Scientist: The target is a VRR-NUC domain-containing protein from bacteria.
Target sequence: MVLQLDEFALIKNPSMNNDKAKWEKASETAHRTSRWAKTMTKWLITKNCKNGAKWHVVNFVGTANSESRGVVDLIAIRKDHRCQNPPIKIGDLFEVVLIQVKGGCAPFPTPEDIVRLKKVAKHHRAQAVVLSEWKPKKRLQLYLLQRNKWIEASPREIF
Starting binder sequence: MIDVKSLSKEEIKRLMAKNLEIMEDYSHSDDDSPEAYELYENALDILEEIEEHYDVDELLRKIN

In silico complex, binder last:
């Protein structure tokens, strides 16, 4: 059993310099991509809506690093055209989907965040809670919150 | 680089939708070639140029 610490490999390694440059470029692209996560989410929702009333998607996140930032990044709202009891008429009601957006290397919501999302959804009678995750060189993926688990779903399955 | 200021509002909406689609397609693709990566970065460059001159959220509302 022989451990050989090869001083040649530690002193000069041209491939390490190339690897560092590749990491820096990939990190820059990841940062640029993550800035577009909310925009891409809105675009895919409006592009892939089911039949029915159009979804309006509203920015809802507060100022970064403020106590009022909130746990919901986007709210999707549309007319609810289901039959209603008088005096409520078609078009008087709306339905709501709550959306959290994660871009770049952001981690999934914590258990505490899930509790907050569920309470907000219950309070506003939201139809669904959705996580939108977009990482560089990965598909933008939507998830439905079911109980305490994130279940993969397409935009057309939700919107 | 396309001169964003010379385009009509309708041309800007189409350009934005096209480049958002390029970014989505790349994200689904197994193509890691330098050519595919360059196309993705060019789409980012165009979208960032649009963002410098237009309210992207307003443009998205009107794409439909």
């Amino acid at each position: 059993m022989v451990l050989q610490l090869d001083e040649f490999a530690l002193i000069k390694n041209p491939s390490m310099n190339n690897d560092k440059a590749k990491w820096e470029k990939a990190s820059e692209t990841a940062h640029r991509t993550s800035r577009w996560a909310k925009t891409m989410t809105k675009w895919l929702i409006t592009k892939n809506c089911k039949n029915g009333a159009k979804w309006h998607v509203v920015n809802f996140v507060g100022t970064a690093n403020s106590e009022s930032r909130g746990v919901v990044d986007l709210i999707a709202i549309r007319k609810d055209h289901r039959c209603q009891n008088p005096p409520i008429k078609i078009g008087d009601l709306f339905e709501v989907v709550l959306i959290q957006v994660k871009g770049g290397c952001a981690p999934f919501p914590t258990p505490e965040d899930i509790v907050r999302l569920k309470k907000v959804a219950k309070h506003h009678r939201a139809q669904a809670v959705v996580l939108s995750e977009w990482k560089p060189k990965k598909r933008l993926q939507l998830y439905l919150l079911q109980r305490n688990k994130w279940i993969e779903a397409s935009p057309r399955e939700i919107f | 680089m396309i001169d964003v200021k010379s385009l009509s509002k309708e041309e800007i909406k189409r350009l934005m939708a096209k480049n958002l689609e390029i970014m989505e397609d790349y994200s689904h693709s197994d193509d890691d070639s330098p050519e595919a990566y360059e196309l993705y970065e060019n789409a980012l460059d165009i979208l960032e140029e649009i963002e410098e001159h237009y309210d992207v959220d307003e443009l998205l509302r009107k794409i439909n």
Nothing here comes from a binding experiment: the structures and the effects of every change are computed by a model that predicts structure. Take L20Y first, leucine to tyrosine in the binder's first helix. How does that mutant compare with the parent sequence, which for now is the starting binder?

Colleague: The modelled interface deteriorates, so the parent sequence stays as it is. In the parent, the binder's Leu20 sits against the target's Met40 and Trp43. Tyr20 keeps Trp43 and reaches Thr39, but loses Met40. The binder also shifts, and its Tyr40 gives up Thr29 and Thr33 on the target while picking up Trp36. A likely reason is that tyrosine is too bulky and too polar for a spot that leucine fills with a compact, greasy side chain.

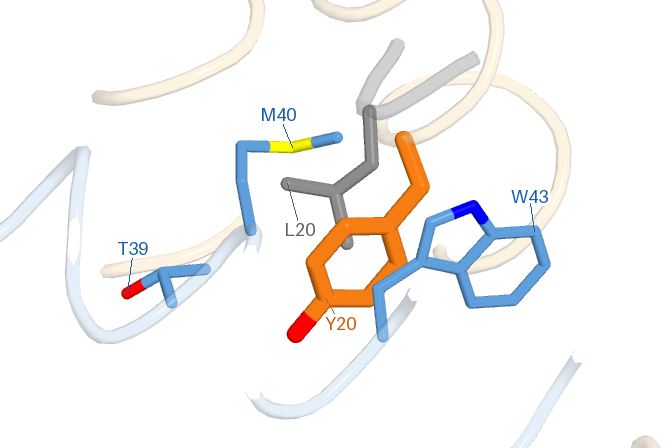
Close-up of L20Y, with the old side chain in gray, the new one in orange and the target's Thr39, Met40 and Trp43 in blue. These views use one predicted model apiece and draw its polar contacts as dashes; the text follows the consensus of the predictions, so the two can differ.

Scientist: Further along the same helix, what does E24F do? It swaps a negative charge for an aromatic ring.

Colleague: Computed binding stays about level, and the change is not carried forward. The binder's Glu24 lies against the target's Trp43 and Leu44 and forms a salt bridge with Lys47. Phe24 gives up that salt bridge, keeps both neighbors and adds Met40. The extra hydrophobic contact may roughly pay for the lost charge pair.

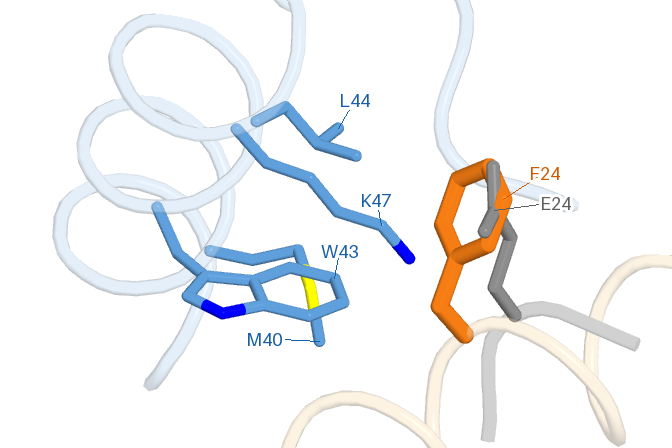
Close-up of E24F, old side chain gray and new one orange, with the target's Met40, Trp43, Leu44 and Lys47 in blue.

Scientist: And E51K, in the second helix? That reverses the charge.

Colleague: This change is computed to be favorable, and the mutant becomes the parent sequence. The binder's Glu51 pairs with the target's Arg35 and rests on Trp36. Lys51 keeps Trp36 but has no salt bridge to Arg35. On charge alone, one would expect a lysine near an arginine to cost something, so the contacts listed here don't explain the gain.

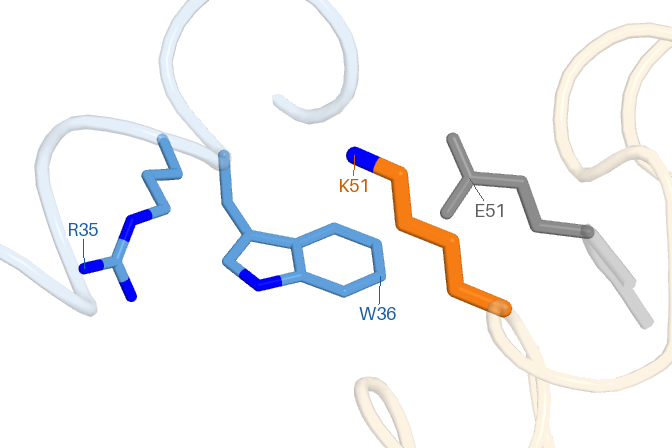
Close-up of E51K, showing the gray old side chain, the orange new one and the target's Arg35 and Trp36.

Scientist: With Lys51 in place, consider E24Y, tyrosine where phenylalanine was tried before.

Colleague: The modelled interface improves, and E24Y joins E51K in the parent sequence. As with phenylalanine, the salt bridge to the target's Lys47 goes, and the ring packs against Met40, Trp43 and Leu44. The binder's His28 now also touches the target's Leu140 and hydrogen-bonds to its backbone, while the binder's Met23 leaves Met40. The broader aromatic contact probably helps. Whether tyrosine truly beats phenylalanine is less certain, because the two were tried in different parents.

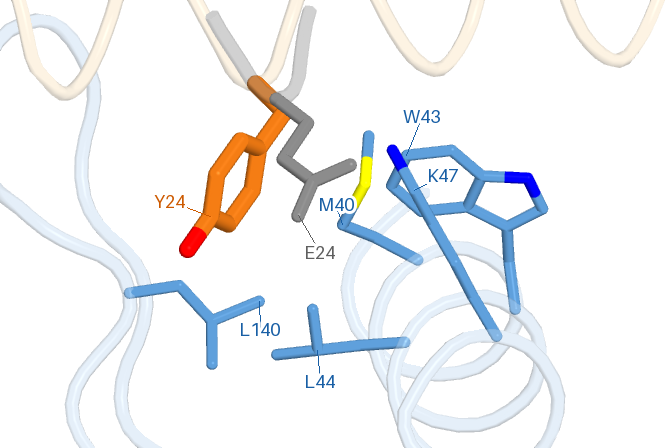
Close-up of E24Y, gray to orange, with the target's Met40, Trp43, Leu44, Lys47 and Leu140 drawn in blue.

Scientist: What about the loop after the first helix? D32G removes a side chain there altogether.

Colleague: Computed binding goes down, and the parent sequence is unchanged. Asp32 has no lasting contact with the target in this parent, and neither does Gly32. The damage shows up elsewhere: the pose moves, and the binder's Tyr24 leaves the target's Trp43, Ser27 loses its hydrogen bond to Trp134, and His28 comes off Leu140. Glycine is the most flexible residue, so a looser loop is one possible cause, though the contacts can't confirm it.

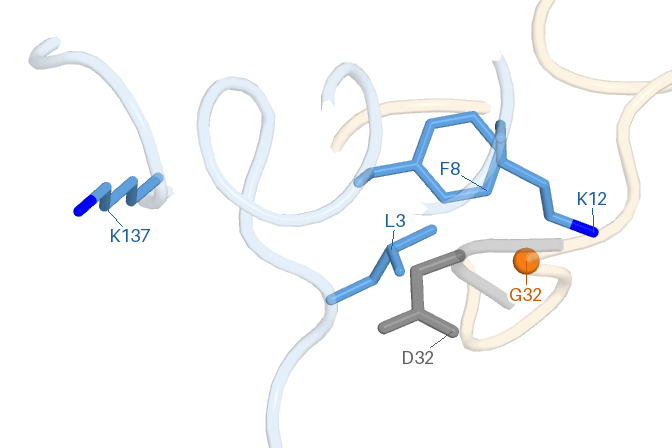
Close-up of D32G, with the old side chain in gray and the target's Leu3, Phe8, Lys12 and Lys137 in blue.

Scientist: Now the third helix. D57K turns an acid into a base.

Colleague: It is computed to be strongly unfavorable, so Asp57 stays. In the parent sequence, that aspartate makes a salt bridge with the target's Lys42 and a hydrogen bond to Asn59. Lys57 has neither and leans on the target's Val61 instead. The simplest inference is charge: an attraction to Lys42 is replaced by a repulsion.

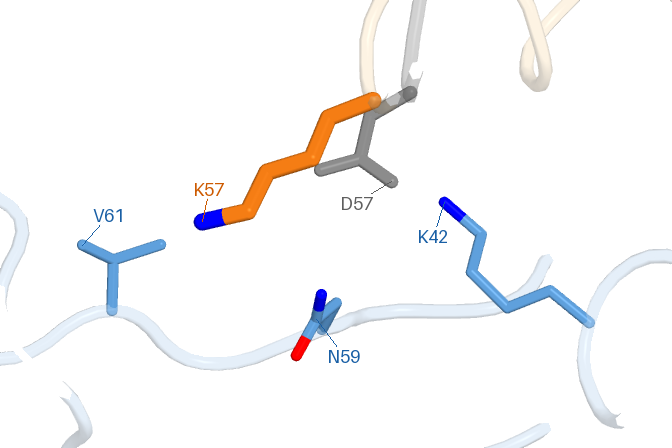
Close-up of D57K, old side chain gray and new one orange, beside the target's Lys42, Asn59 and Val61.

Scientist: L47V is a gentler change, one hydrophobic residue for a slightly smaller one in helix 2.

Colleague: Even so, the modelled interface deteriorates badly, and the parent sequence keeps Leu47. Both leucine and valine pack on the target's Trp36, so the direct contact survives in name. But the pose shifts, and the binder's Tyr24 and Leu60 both leave Trp43, while Ser27 loses its hydrogen bond to Trp134. New contacts, such as the binder's Met23 on Met40, don't make up for it. Valine's smaller side chain may fill the space beside Trp36 less well.

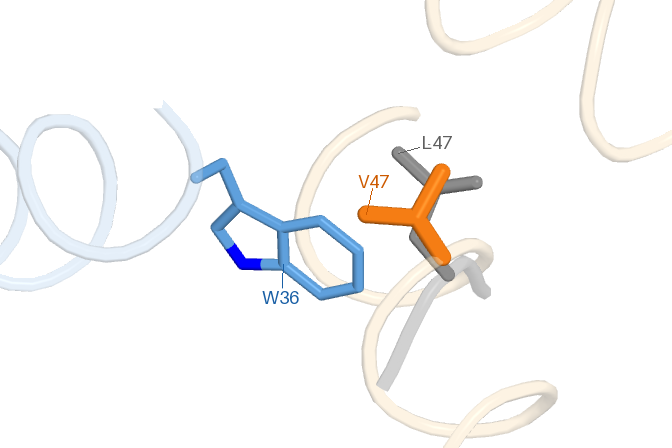
Close-up of L47V, showing the gray leucine, the orange valine and the target's Trp36 in blue.

Scientist: E41D keeps the charge and only shortens the side chain. Is that tolerated?

Colleague: Not according to the model: computed binding goes down, and Glu41 remains in the parent sequence. Glu41 pairs with the target's Lys25 and hydrogen-bonds to Thr29. Asp41 holds on to Lys25 and adds a salt bridge with Arg32, yet loses Thr29. At the same time, the binder's Leu20 leaves Thr39 and its Ser27 stops packing on Trp134. So an additional salt bridge doesn't guarantee a better result; the shorter acid perhaps can't serve Lys25 and Thr29 together.

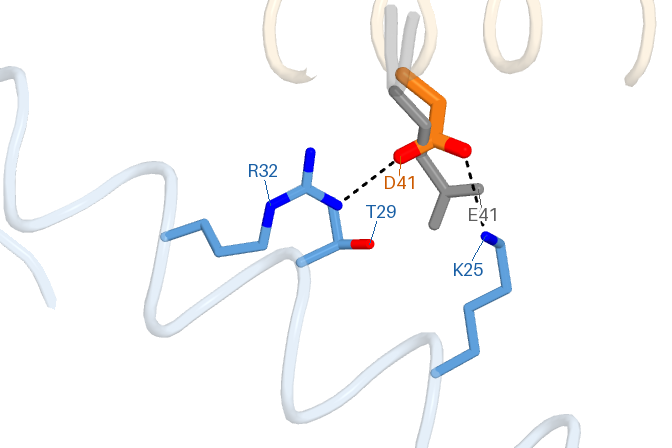
Close-up of E41D, gray to orange, with the target's Lys25, Thr29 and Arg32 in blue.

Scientist: Near the end of helix 1, how does H28M fare?

Colleague: Computed binding drops sharply, so the histidine is kept. The binder's His28 packs on the target's Arg139 and Leu140, and its side chain hydrogen-bonds to the backbone of Leu140. Met28 touches Pro155 instead, in a shifted pose where the binder's Leu20 loses Thr39 and Met40 and its Tyr37 leaves Thr29. Methionine's side chain is a poor substitute for histidine in hydrogen bonding, which is a plausible part of the loss.

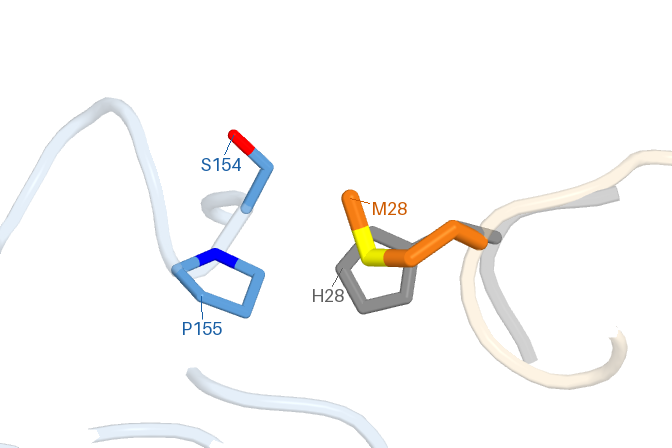
Close-up of H28M, with the old binder laid onto the new pose and the target's Ser154 and Pro155 in blue.

Scientist: The parent sequence has changed since L20Y was first tried. What does L20Y do now?

Colleague: It is computed to be highly unfavorable, a heavier loss than in the starting binder, and Leu20 stays. In this parent, Leu20 packs on three target residues, Thr39, Met40 and Trp43. With Tyr20, the model no longer settles on a trustworthy arrangement, so there are no new contacts to interpret. The earlier inference still fits: a larger, more polar side chain suits this hydrophobic spot poorly.

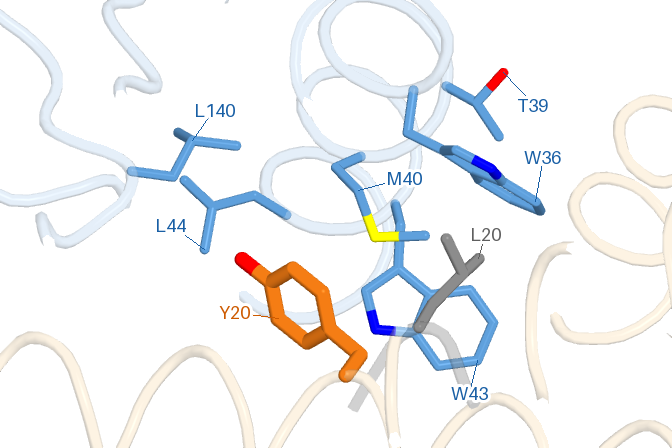
Close-up of L20Y in the later parent, with the target's Trp36, Thr39, Met40, Trp43, Leu44 and Leu140 in blue.

Scientist: A17D puts a charge at a small residue, one helical stretch earlier.

Colleague: Computed binding goes up, and A17D enters the parent sequence alongside E51K and E24Y. The binder's Ala17 has only a marginal contact with the target's Trp43. Asp17 hydrogen-bonds to Trp43 and forms a salt bridge with Lys47, the lysine that lost its acidic partner when Glu24 became tyrosine. Supplying a negative charge to that lysine is the likely benefit.

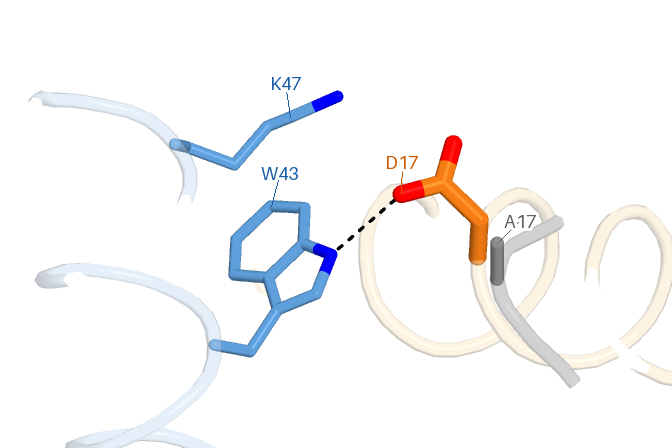
Close-up of A17D, old side chain gray and new one orange, with the target's Trp43 and Lys47 in blue.

Scientist: And P34K, at the start of helix 2?

Colleague: The predicted effect is close to nil, and the parent sequence keeps its proline. Neither Pro34 nor Lys34 holds a steady contact with the target, which fits with a position that matters little to the interface.

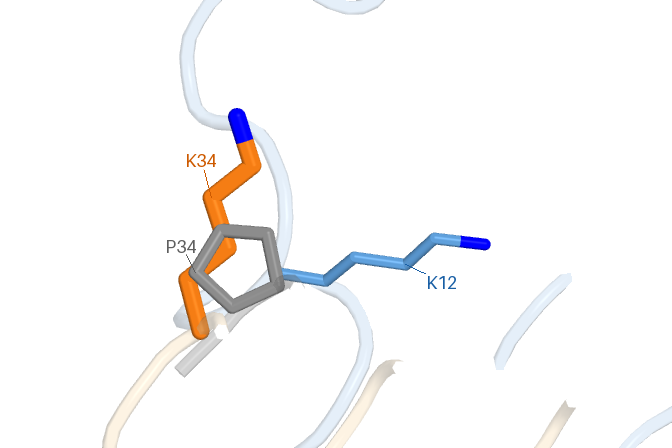
Close-up of P34K, showing the gray proline, the orange lysine and the target's Lys12.

Scientist: Back to position 57, this time with D57V, which is neutral and hydrophobic.

Colleague: The modelled interface deteriorates, though less severely than with lysine, and Asp57 stays. Val57 still packs on the target's Asn59 but loses the salt bridge with Lys42 and the hydrogen bond to Asn59. The binder's Glu48 gains Trp36 and its Leu60 gains Thr39, without rescuing the mutant. Valine can't replace the charge or the hydrogen bond, which probably accounts for the loss.

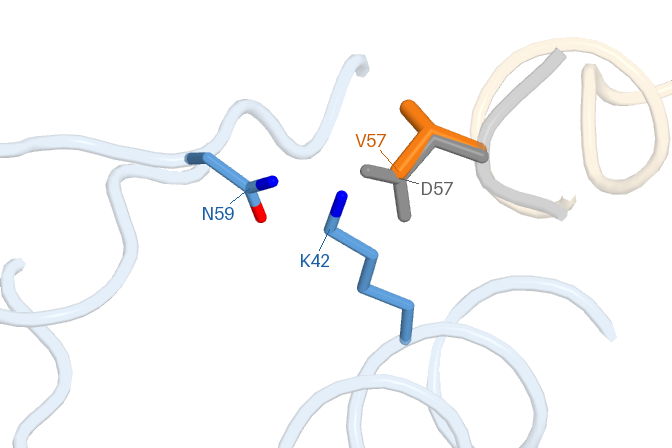
Close-up of D57V, gray to orange, next to the target's Lys42 and Asn59.

Scientist: D57T would at least restore a polar group. Does that help?

Colleague: Computed binding still goes down relative to the parent sequence, so aspartate remains. Thr57 makes only faint contact with the target's Lys42 and Asn59. Polarity without the negative charge seems not to be enough here.

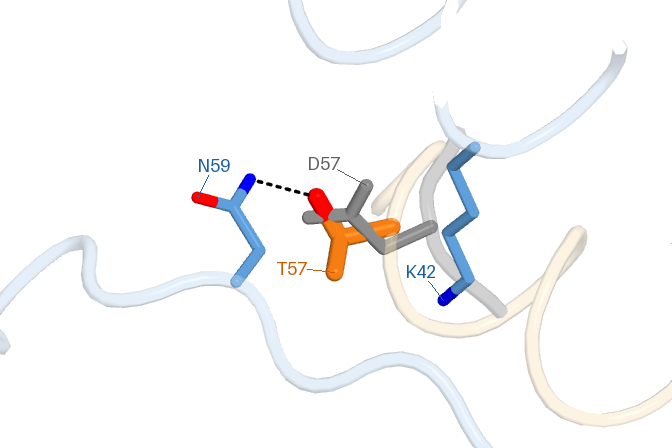
Close-up of D57T, with the old side chain in gray, the new one in orange and the target's Lys42 and Asn59 in blue.

Scientist: In helix 2, L44I only moves a branch in the side chain. What happens?

Colleague: Computed binding is essentially unchanged, and the parent sequence keeps leucine. Leu44 and Ile44 both pack on the target's Arg32. The pose does shift: the binder's Tyr24 trades Trp43 for Trp134 and Arg139, and Asp17 now packs on Trp43, while Ser27 loses its hydrogen bond to Trp134. These gains and losses appear to balance.

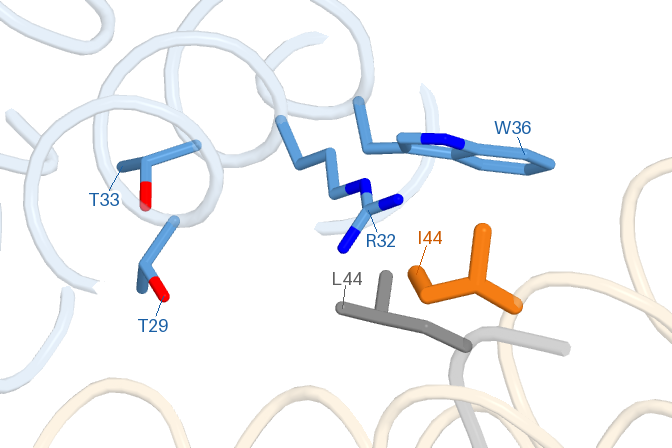
Close-up of L44I, old side chain gray and new one orange, with the target's Thr29, Arg32, Thr33 and Trp36 in blue.

Scientist: Then L44H, a polar ring at the same place?

Colleague: That one is computed to be unfavorable, and Leu44 stays. His44 packs on the target's Arg32 and also on Trp36, so local contact actually grows. Elsewhere, the binder's Leu20 leaves Thr39, His28 loses its hydrogen bond to the backbone of Leu140, and Tyr37 loses its own to Thr29. New backbone hydrogen bonds from Ser27 to Lys137 and Lys138 don't compensate. Since isoleucine holds level, the position seems to prefer a nonpolar side chain.

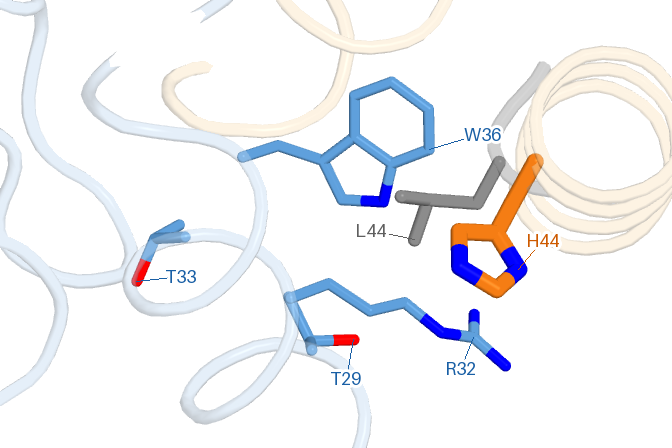
Close-up of L44H, showing the gray leucine, the orange histidine and the target's Thr29, Arg32, Thr33 and Trp36.

Scientist: Valine was the smaller option at position 47. What about a much larger one, L47W?

Colleague: The modelled interface deteriorates severely, and leucine is retained. Trp47 packs on the target's Trp36 and adds Thr39, but the binder's Val56 is no longer against Trp36, and Asp57 loses its hydrogen bond to Asn59. With valine and tryptophan both heavily penalized, the size of leucine looks close to what this spot allows.

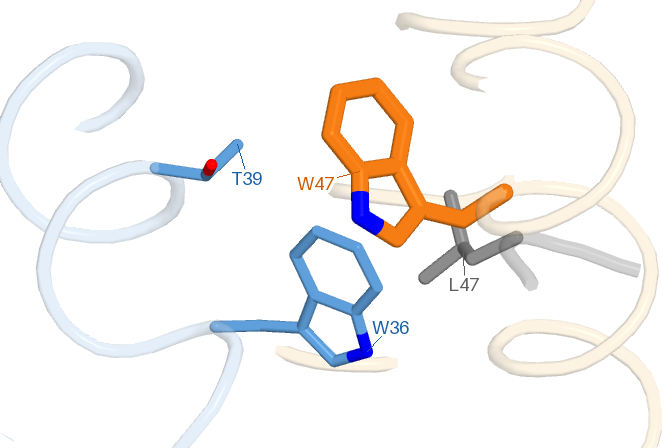
Close-up of L47W, gray to orange, with the target's Trp36 and Thr39 in blue.

Scientist: And Y40S, also in helix 2, trading a large aromatic for a small polar residue?

Colleague: Computed binding goes down, so Tyr40 stays in the parent sequence. Tyr40 packs on the target's Thr29 and hydrogen-bonds to Thr33; Ser40 has just a slight contact with Thr29. The binder's Glu41 gains a salt bridge with Arg32, and Tyr37 gains Lys25, but the result is still worse. Serine is probably too small to replace what tyrosine provides.

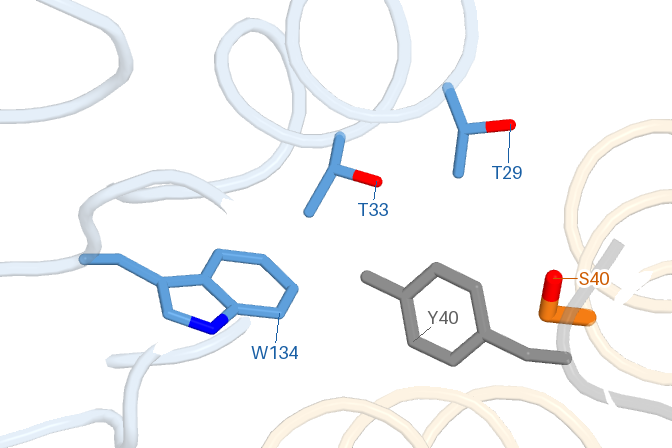
Close-up of Y40S, with the old side chain in gray, the new one in orange and the target's Thr29, Thr33 and Trp134 in blue.

Scientist: Which sequence stands as the overall best?

Colleague: The parent sequence carrying A17D, E24Y and E51K. Its computed binding is far above that of the starting binder, and its modelled interface is confident.
Final binder sequence: MIDVKSLSKEEIKRLMDKNLEIMYDYSHSDDDSPEAYELYENALDILEEIKEHYDVDELLRKIN

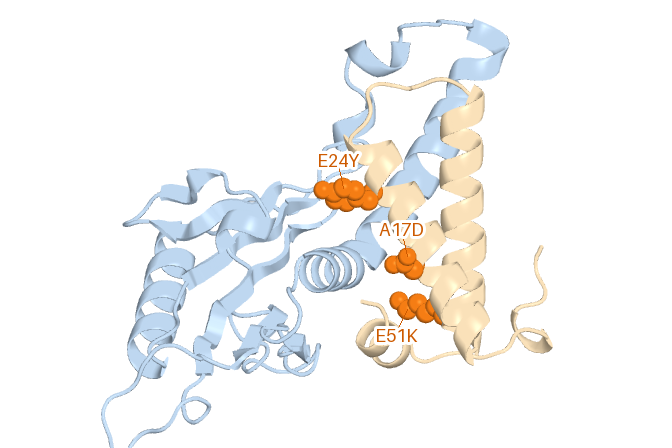
The whole final complex, with the target in pale blue, the binder in pale orange and the side chains that differ from the start as orange spheres.

Scientist: So what does this target want from a binder?

Colleague: The predictions favor a hydrophobic core flanked by acids. For the core, they favor leucine at positions 20 and 47, against the target's Thr39, Met40 and Trp43 in one case and Trp36 in the other. Position 44, over Arg32, accepts leucine or isoleucine but not histidine.

Around that core, the target is rich in lysine and arginine, so well-placed acids pay off: Asp17 for Lys47, Glu41 for Lys25 and Thr29, and Asp57 for Lys42 and Asn59. Position 57 is the clearest case, since lysine, valine and threonine all lose there, lysine most of all. Charge isn't the whole story, though. E51K is favorable despite losing a salt bridge, and E41D is unfavorable despite gaining one.

Aromatic and hydrogen-bonding side chains matter too: Tyr24 across Met40, Trp43 and Leu44, Tyr40 at Thr29 and Thr33, and His28 at Arg139 and Leu140.

Scientist: And what should a designer avoid?

Colleague: The predictions advise against resizing Leu47, putting tyrosine at 20, removing the acid at 57, or replacing His28 with methionine. They also disfavor glycine at 32, even though Asp32 has no steady contact in the improved parent, so a residue off the interface can still matter. Position 34 looks tolerant, on the evidence of a single change. Counting contacts is a weak guide by itself: several mutants gain some and still come out worse.